# A nanobody against a DUF3892 domain-containing protein

The target, a DUF3892 domain-containing protein from an Opitutae bacterium: MVRKINNEYYLNRAEAVSYILQAYHAKWCFARWSRDEVAFSYEDKGGERKRFLVPAYKTKSSKNVRVRKFDLDHFFSNED

The starting nanobody: EVQLVESGGGLVQAGGSLRLSCAASGFTFSDNIMTWYRQAPGKEREWVAAIDDEGNTNYADSVKGRFTISRDNSKNTVYLQMNSLKPEDTAVYYCNVGLYRGYRLSGDYWGQGTQVTVSS

Predicted complex (target, then binder):
């Protein structure tokens, strides 16, 4: 489930992958999830293969890591 | 030298099944995302399925529920199990890998393809 904290949306692995597929029209997308950083590998709608990194955020109540929607949107705004 | 060799294509009746294989060499297979594409006559190449190094999978909507991608890292082989085949699945099927140095794509490699023909 997407979490909103201080007006920021935080996504788990499944939510982040789904978001990239749907909002940015990636043909496929995978994430390598770790405590310090998350790497995404995807193929854009034009067929180009790309990989990028975003910061990882820990939740208070679990060892589960999330990524900020903002960091995904920021990467994609610079892709052109 | 990177090599990808597809096999398992053939002629099959609608509703039938085929299993494609792609034997890989020349790179660390277990560390890389493997993909299947297909190209029908007169159409652009289309993505079919992908599997990452952890076994997570993605499928094109047109094949979800009918096709299954899998891998066997001990044999450096990726598979595509195709069930409930339809005439519109007729295409040359290609195995693919993109290799990275850091976050930059350093090579994009394709097999020669295997023909799948589905008759009505």
């Amino acid at each position: 489930m997407v979490r909103k904290i201080n007006n920021e949306y935080y996504l788990n692995r499944a939510e982040a992958v789904s978001y990239i597929l749907q909002a940015y029209h990636a043909k496929w997308c995978f994430a390598r999830w770790s405590r310090d950083e998350v790497a995404f590998s995807y193929e854009d709608k034009g067929g180009e293969r790309k990989r990028f990194l975003v910061p990882a955020y820990k939740t208070k109540s679990s060892k589960n890591v999330r990524v900020r929607k903002f960091d995904l949107d920021h990467f994609f705004s610079n892709e052109d | 030298e990177v090599q990808l060799v597809e096999s398992g294509g053939g002629l099959v009746q609608a509703g039938g099944s085929l299993r494609l294989s792609c034997a890989a060499s020349g790179f660390t297979f277990s560390d890389n995302i493997m993909t299947w594409y297909r190209q029908a006559p007169g159409k652009e190449r289309e993505w079919v399925a992908a599997i990452d190094d952890e076994g997570n999978t993605n499928y094109a909507d047109s094949v979800k529920g009918r096709f299954t991608i899998s891998r066997d890292n001990s044999k450096n082989t990726v598979y595509l199990q195709m069930n409930s085949l339809k005439p519109e699945d007729t295409a040359v099927y290609y195995c693919n890998v993109g290799l990275y140095r850091g976050y930059r794509l350093s090579g994009d490699y394709w097999g020669q393809g295997t023909q799948v023909t589905v008759s009505s």

The site lies mainly on the target's strands. One stretch presents Lys27, the aromatic Trp28 and Phe30, and Arg32; another runs from Arg49 to Leu53. Glu43 and the helical Arg13 also take part. The binder's CDR1 and CDR2 face the aromatic pair, while CDR3 lies along the Arg49 stretch. Numbering is sequential along each chain and follows no antibody scheme.

All structures here are computed, as is every judgment that binding rises, falls or holds steady; nothing is measured. Each variant is compared with the parent sequence, the best design up to that point.

## CDR2 near Phe30 and Arg32

The binder's Asn56 rests against the target's Phe30. What does N56E do to the strength of the complex?

Prediction: Nothing notable. Glu56 lies against the same ring, which suggests that the contact tolerates a longer, charged side chain. The parent sequence is unchanged.

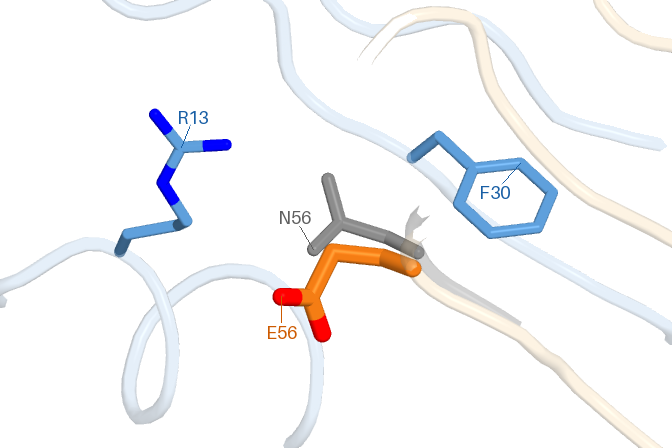
N56E beside the target's Arg13 and Phe30, with the old side chain gray, the new one orange and target residues blue. Only one of the repeated predictions is pictured each time, with dashes for its possible hydrogen bonds; only those that persist from model to model count as bonds in the text.

Asp53 in CDR2 forms a salt bridge with the target's Arg32. Does D53K make the binder stick better?

Prediction: No, it makes binding worse. The variant cannot be placed reliably on the target, probably because an attractive pair gives way to two positive charges. Asp53 stays.

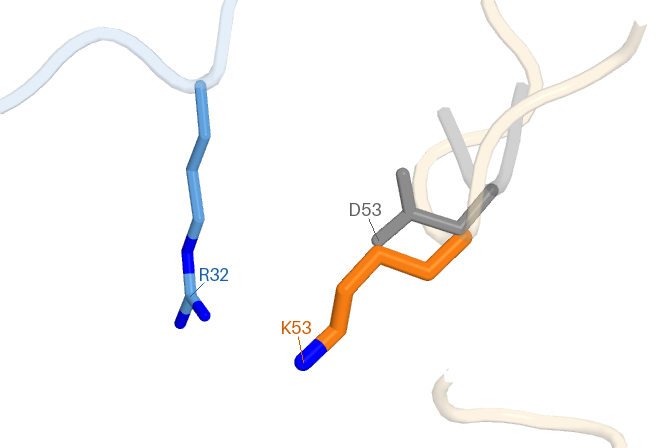
D53K with the target's Arg32.

## CDR3 and the loops over the aromatic pair

In CDR3, Tyr100 lies against the target's Arg51, and Tyr103 against Arg51 and Leu53. Do Y100F and Y103I together make a better or a worse binder?

Prediction: A better binder. Phe100 spreads across the target's Arg49, Lys50 and Arg51, while Ile103 keeps both earlier partners. Nonpolar side chains plausibly suit Leu53 and the hydrocarbon stems of the basic residues, though neither change can be credited separately. Both enter the parent sequence.

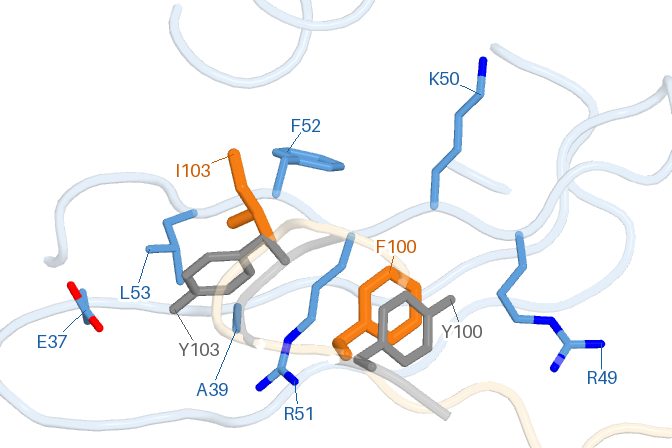
Y100F and Y103I with target residues including Arg49, Lys50, Arg51 and Leu53.

Ile33 in CDR1 contacts the target's Trp28 and Phe30, and Asp52 in CDR2 contacts Phe30. How would you describe the impact of I33V with D52E on binding?

Prediction: Strongly negative, most likely. No dependable complex emerges. Valine removes a carbon and glutamate adds one, so either could upset the fit around Phe30. Neither is kept.

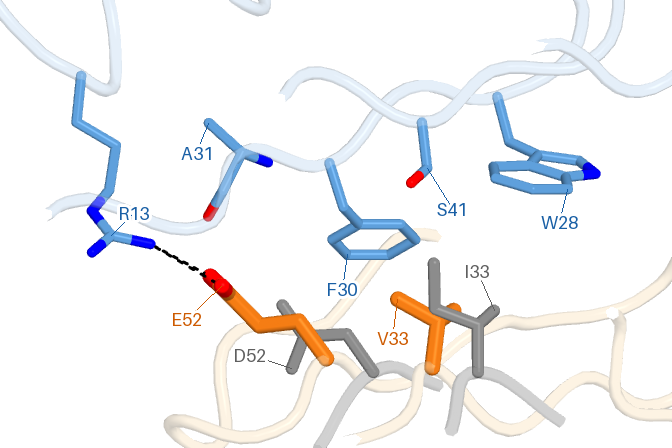
I33V and D52E with target residues including Trp28 and Phe30.

The binder's Phe100 covers the target's Arg49, Lys50 and Arg51. What does F100V do to the strength of the complex?

Prediction: Weakens it greatly. The binder's position becomes uncertain. Valine is nonpolar too, but presumably lacks the reach and flat face that let tyrosine or phenylalanine lie along Arg51. Phe100 remains.

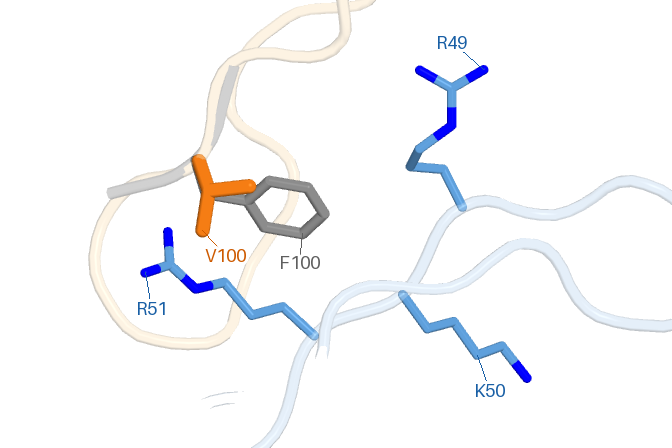
F100V laid onto the earlier design's pose, with the target's Arg49, Lys50 and Arg51.

Ala50 in CDR2 sits against the target's Trp28 and Phe30. Does A50V help the binder hold on?

Prediction: No, binding is far worse, and the model finds no convincing arrangement. Alanine's methyl group may already fill the space beside the rings, leaving no room for a branched side chain. The change is dropped.

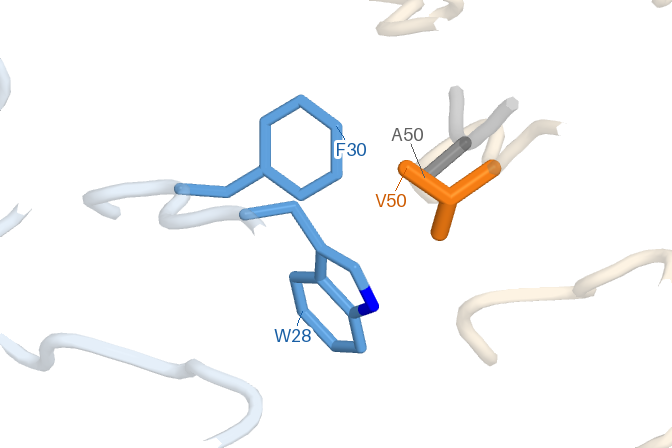
A50V with the target's Trp28 and Phe30.

The binder's Ile33 touches those same two target rings. Does I33L yield a better or a worse binder?

Prediction: A much worse binder, with no well-defined pose. Leucine matches isoleucine in size but branches farther from the backbone, so shape appears to matter. That would also fit the earlier valine variant, although it carries a second change. Ile33 stays.

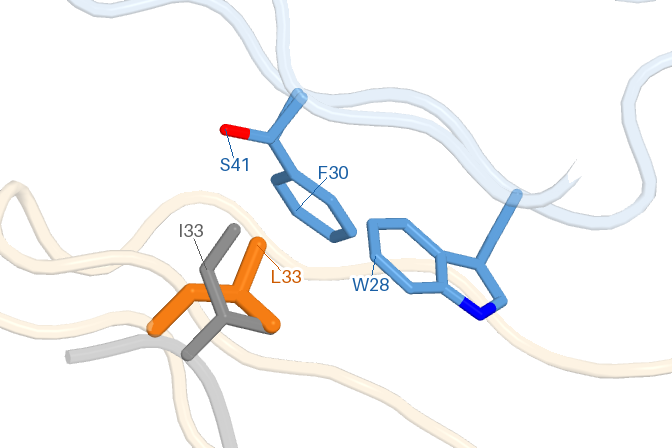
I33L with the target's Trp28, Phe30 and Ser41.

In CDR3, Phe100 spans the target's Arg49 to Arg51, while Gly102 only grazes Arg51. How would you describe the impact of F100L with G102Y?

Prediction: Very negative, most likely. The variant has no trustworthy placement. Losing the ring at 100 could be costly, as it seems to be with valine, but a bulky tyrosine replacing flexible glycine could also distort the loop. Both changes are set aside.

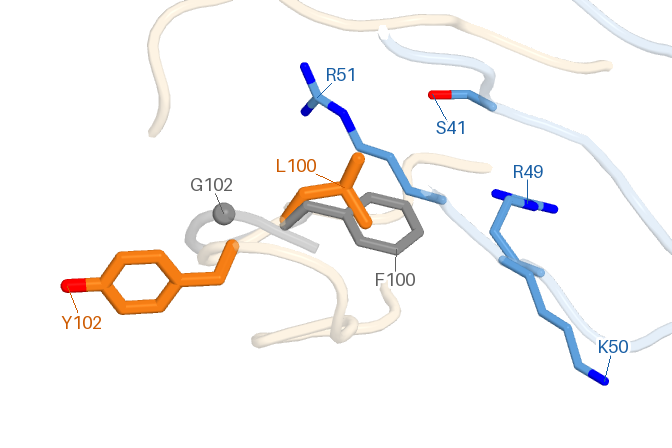
F100L and G102Y laid onto the earlier design's pose, with the target's Ser41, Arg49, Lys50 and Arg51.

## The flanks of CDR2 and CDR3

The binder's Asp52 lies against the target's Phe30. What does D52V do to the strength of the complex?

Prediction: Weakens it sharply, leaving the pose unresolved. A nonpolar group might seem suited to a phenyl ring, and the contact alone does not explain the loss. Aspartate's short polar side chain may help shape the CDR2 turn in a way valine, and perhaps glutamate, cannot. Asp52 is retained.

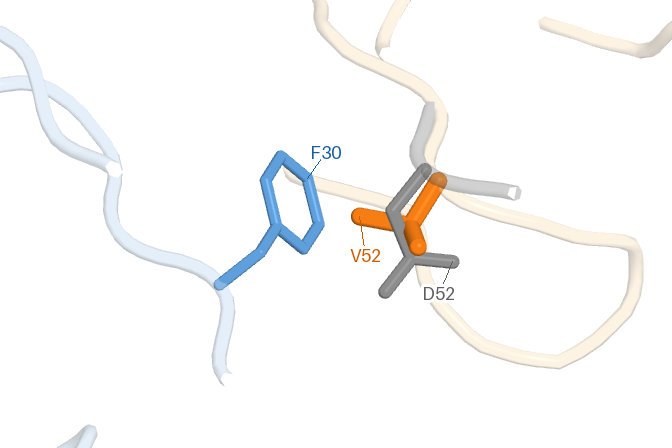
D52V laid onto the earlier design's pose, with the target's Phe30.

Leu105 in CDR3 leans on the target's Arg49. Does L105G improve the binder's grip?

Prediction: No, it makes binding much worse. The model cannot settle on a complex. Glycine removes the whole side chain and frees the backbone, which may loosen CDR3. The parent sequence keeps Leu105.

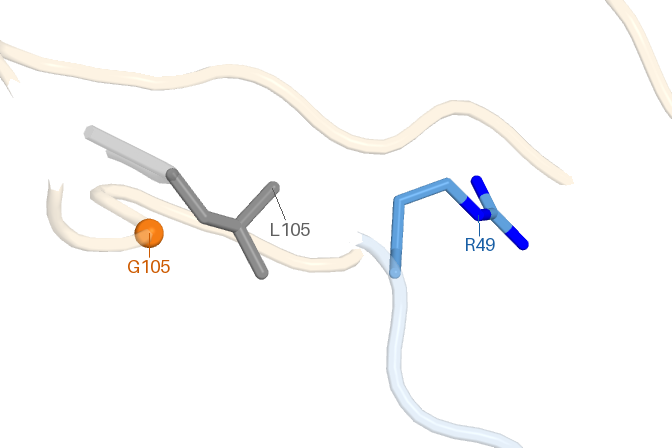
L105G laid onto the earlier design's pose, with the target's Arg49.

The binder's Ile51 and Gly102 make only glancing contact with the target, at Phe30 and Arg51 respectively. Do I51K and G102D give a better or a worse binder?

Prediction: A worse binder, whose placement is unclear. Such slight contacts explain little. Position 51 usually points into a nanobody's core, where lysine would be unwelcome, but the loss of glycine may also contribute. Neither change goes forward.

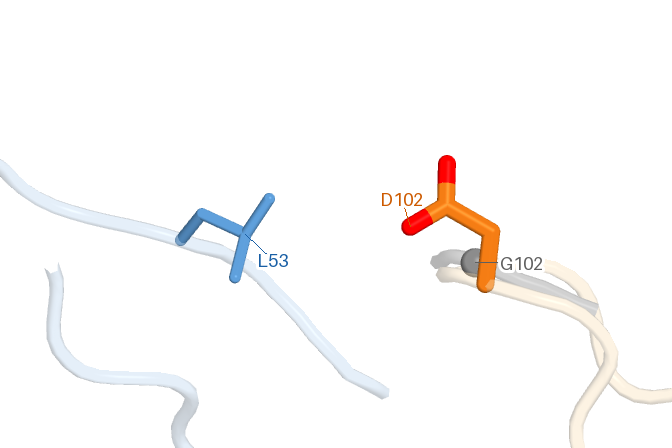
G102D with the target's Leu53.

Ile51 in CDR2 just brushes the target's Phe30. How would you describe the impact of I51W on binding?

Prediction: Severely negative, most likely, with no credible pose. If this side chain faces inward, tryptophan's bulk could displace CDR2, much as a buried charge might. Ile51 stays.

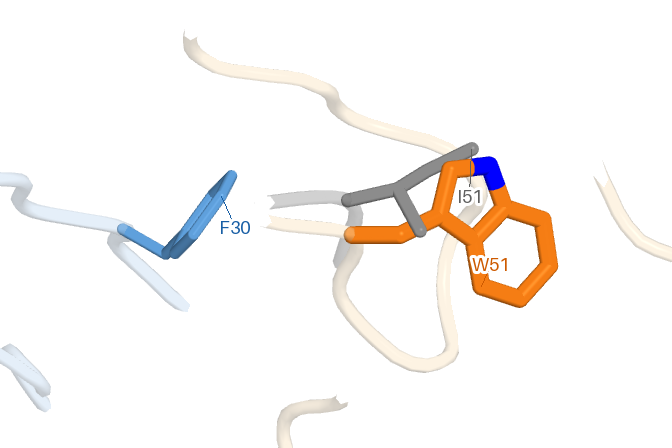
I51W with the target's Phe30.

## CDR2 along Trp28 to Phe30

The binder's Asn58 contacts the target's Trp28 and Phe30 and hydrogen-bonds to the backbone of Cys29. What does N58R do to the strength of the complex?

Prediction: Strengthens it. Arg58 keeps both ring contacts, though the hydrogen bond is absent from this model. Its long stem and flat, positive tip probably suit aromatic faces well. N58R joins the parent sequence.

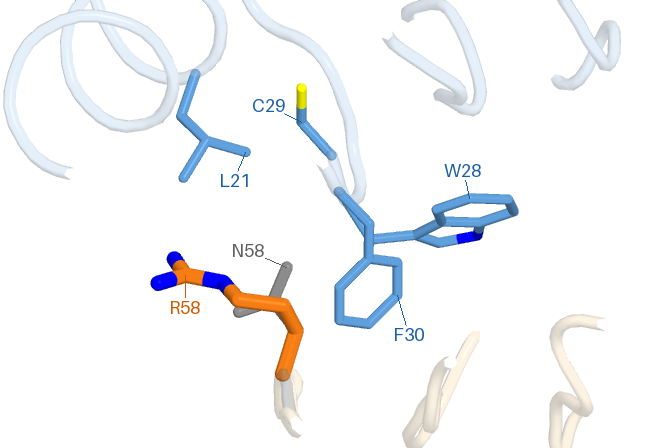
N58R with the target's Leu21, Trp28, Cys29 and Phe30.

With Arg58 now nearby, the binder's Asn56 still rests on the target's Phe30. Does N56E make this version stick better?

Prediction: No, binding stays roughly where it was. Glu56 again keeps the ring contact. The binder's Arg58 gains a hydrogen bond to the target's Cys29 backbone, while its Leu105 loses contact with Arg49. Position 56 seems indifferent between these two polar residues, and Asn56 remains.

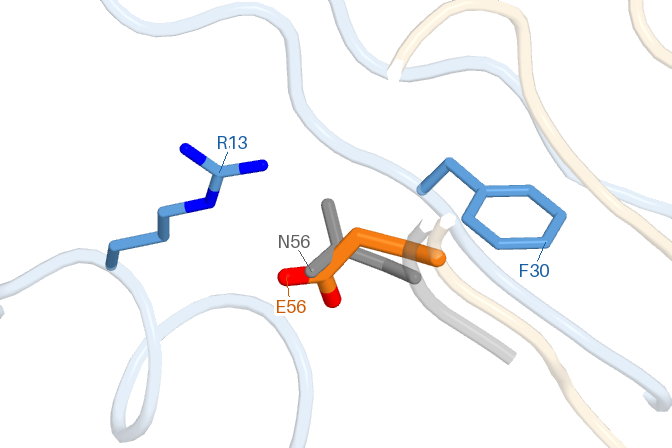
N56E with the target's Arg13 and Phe30.

## CDR3 around Arg49

In the parent sequence, Leu105 lies against the target's Arg49. Does L105I make a better or a worse binder?

Prediction: A worse binder. Ile105 hardly reaches Arg49, but the preceding variant loses that contact at no evident cost. Leucine may instead support the shape of CDR3, a role isoleucine fills poorly and glycine worse still. The change is not kept.

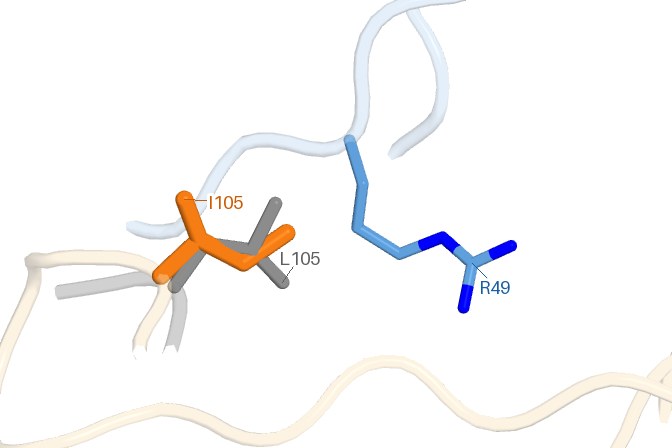
L105I with the target's Arg49.

Gly98 in CDR3 scarcely meets the target's Arg49. How would you describe the impact of G98A on binding?

Prediction: Positive, most likely. Ala98 now sits against Arg49, and the binder's Asp108 gains a salt bridge to that arginine, while Leu105 loses its contact. The added methyl group may fill a small gap and steady the loop. G98A is carried forward.

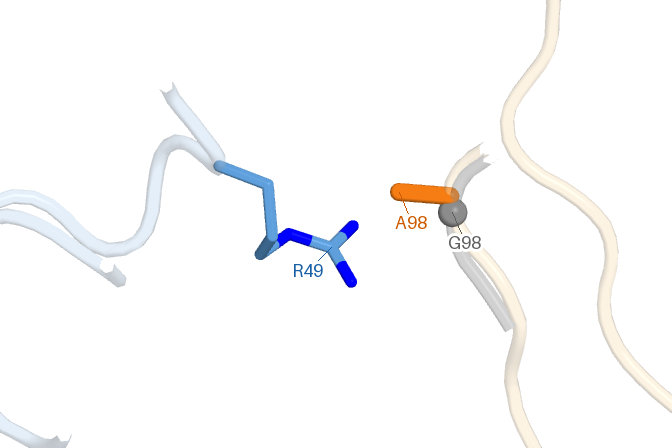
G98A with the target's Arg49.

Asn96, at the base of CDR3, hydrogen-bonds to the target's Arg49. What does N96L do to the strength of the complex?

Prediction: Strengthens it. Leu96 trades the hydrogen bond for nonpolar contact with Arg49. Elsewhere, the binder's Tyr37 regains a hydrogen bond to Arg49, and its Thr35 meets the target's Trp28. With Tyr37 and Asp108 serving the arginine's charged tip, leucine plausibly suits its stem. N96L is adopted.

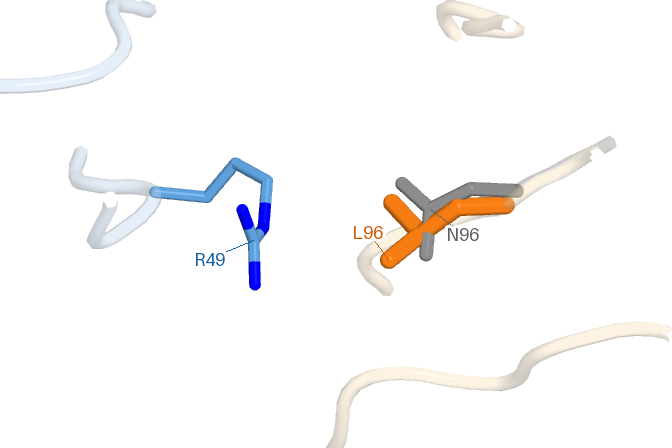
N96L with the target's Arg49.

## The whole interface

The best design overall carries N58R, N96L, G98A, Y100F and Y103I. It has a confidently modelled interface and is predicted to bind far better than the starting nanobody.

Its sequence: EVQLVESGGGLVQAGGSLRLSCAASGFTFSDNIMTWYRQAPGKEREWVAAIDDEGNTRYADSVKGRFTISRDNSKNTVYLQMNSLKPEDTAVYYCLVALFRGIRLSGDYWGQGTQVTVSS

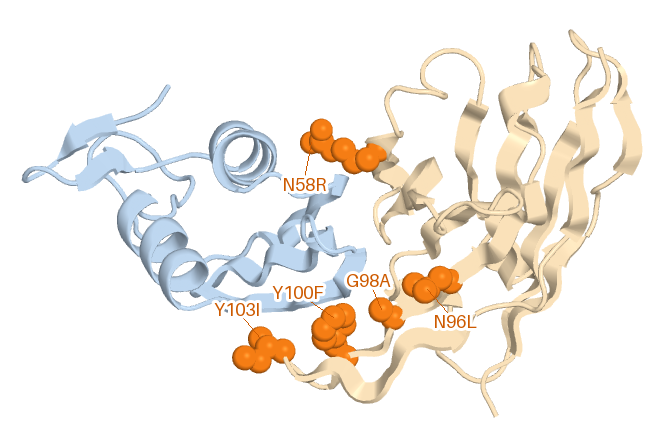
The final complex, with the target pale blue, the binder pale orange and side chains that differ from the start as orange spheres.

Around the target's Trp28 and Phe30, the predictions favor a close fit: isoleucine at binder position 33, alanine at 50, aspartate at 52 and arginine at 58. Position 56 accepts asparagine or glutamate. The binder's Asp53 and Glu54 pair with the target's Arg32 and Arg13, and its framework Trp47 and Tyr37 meet Trp28 and Glu43 respectively; of these four, only Asp53 is tested.

Along the target's Arg49 to Leu53, the predictions favor nonpolar cover from the binder's Leu96, Ala98, an aromatic ring at 100 and Ile103, whose benefit is seen only together with Phe100. The binder's Tyr37 and Asp108 supply polar partners for Arg49.

The predictions discourage a positive charge facing the target's Arg32, extra bulk at binder position 50, altered branching at 33 and loss of the ring at 100. They also favor keeping Ile51 and Leu105, which may support the binder's loops despite little direct contact with the target. Gly102 is cautiously left in place, since it is never changed alone.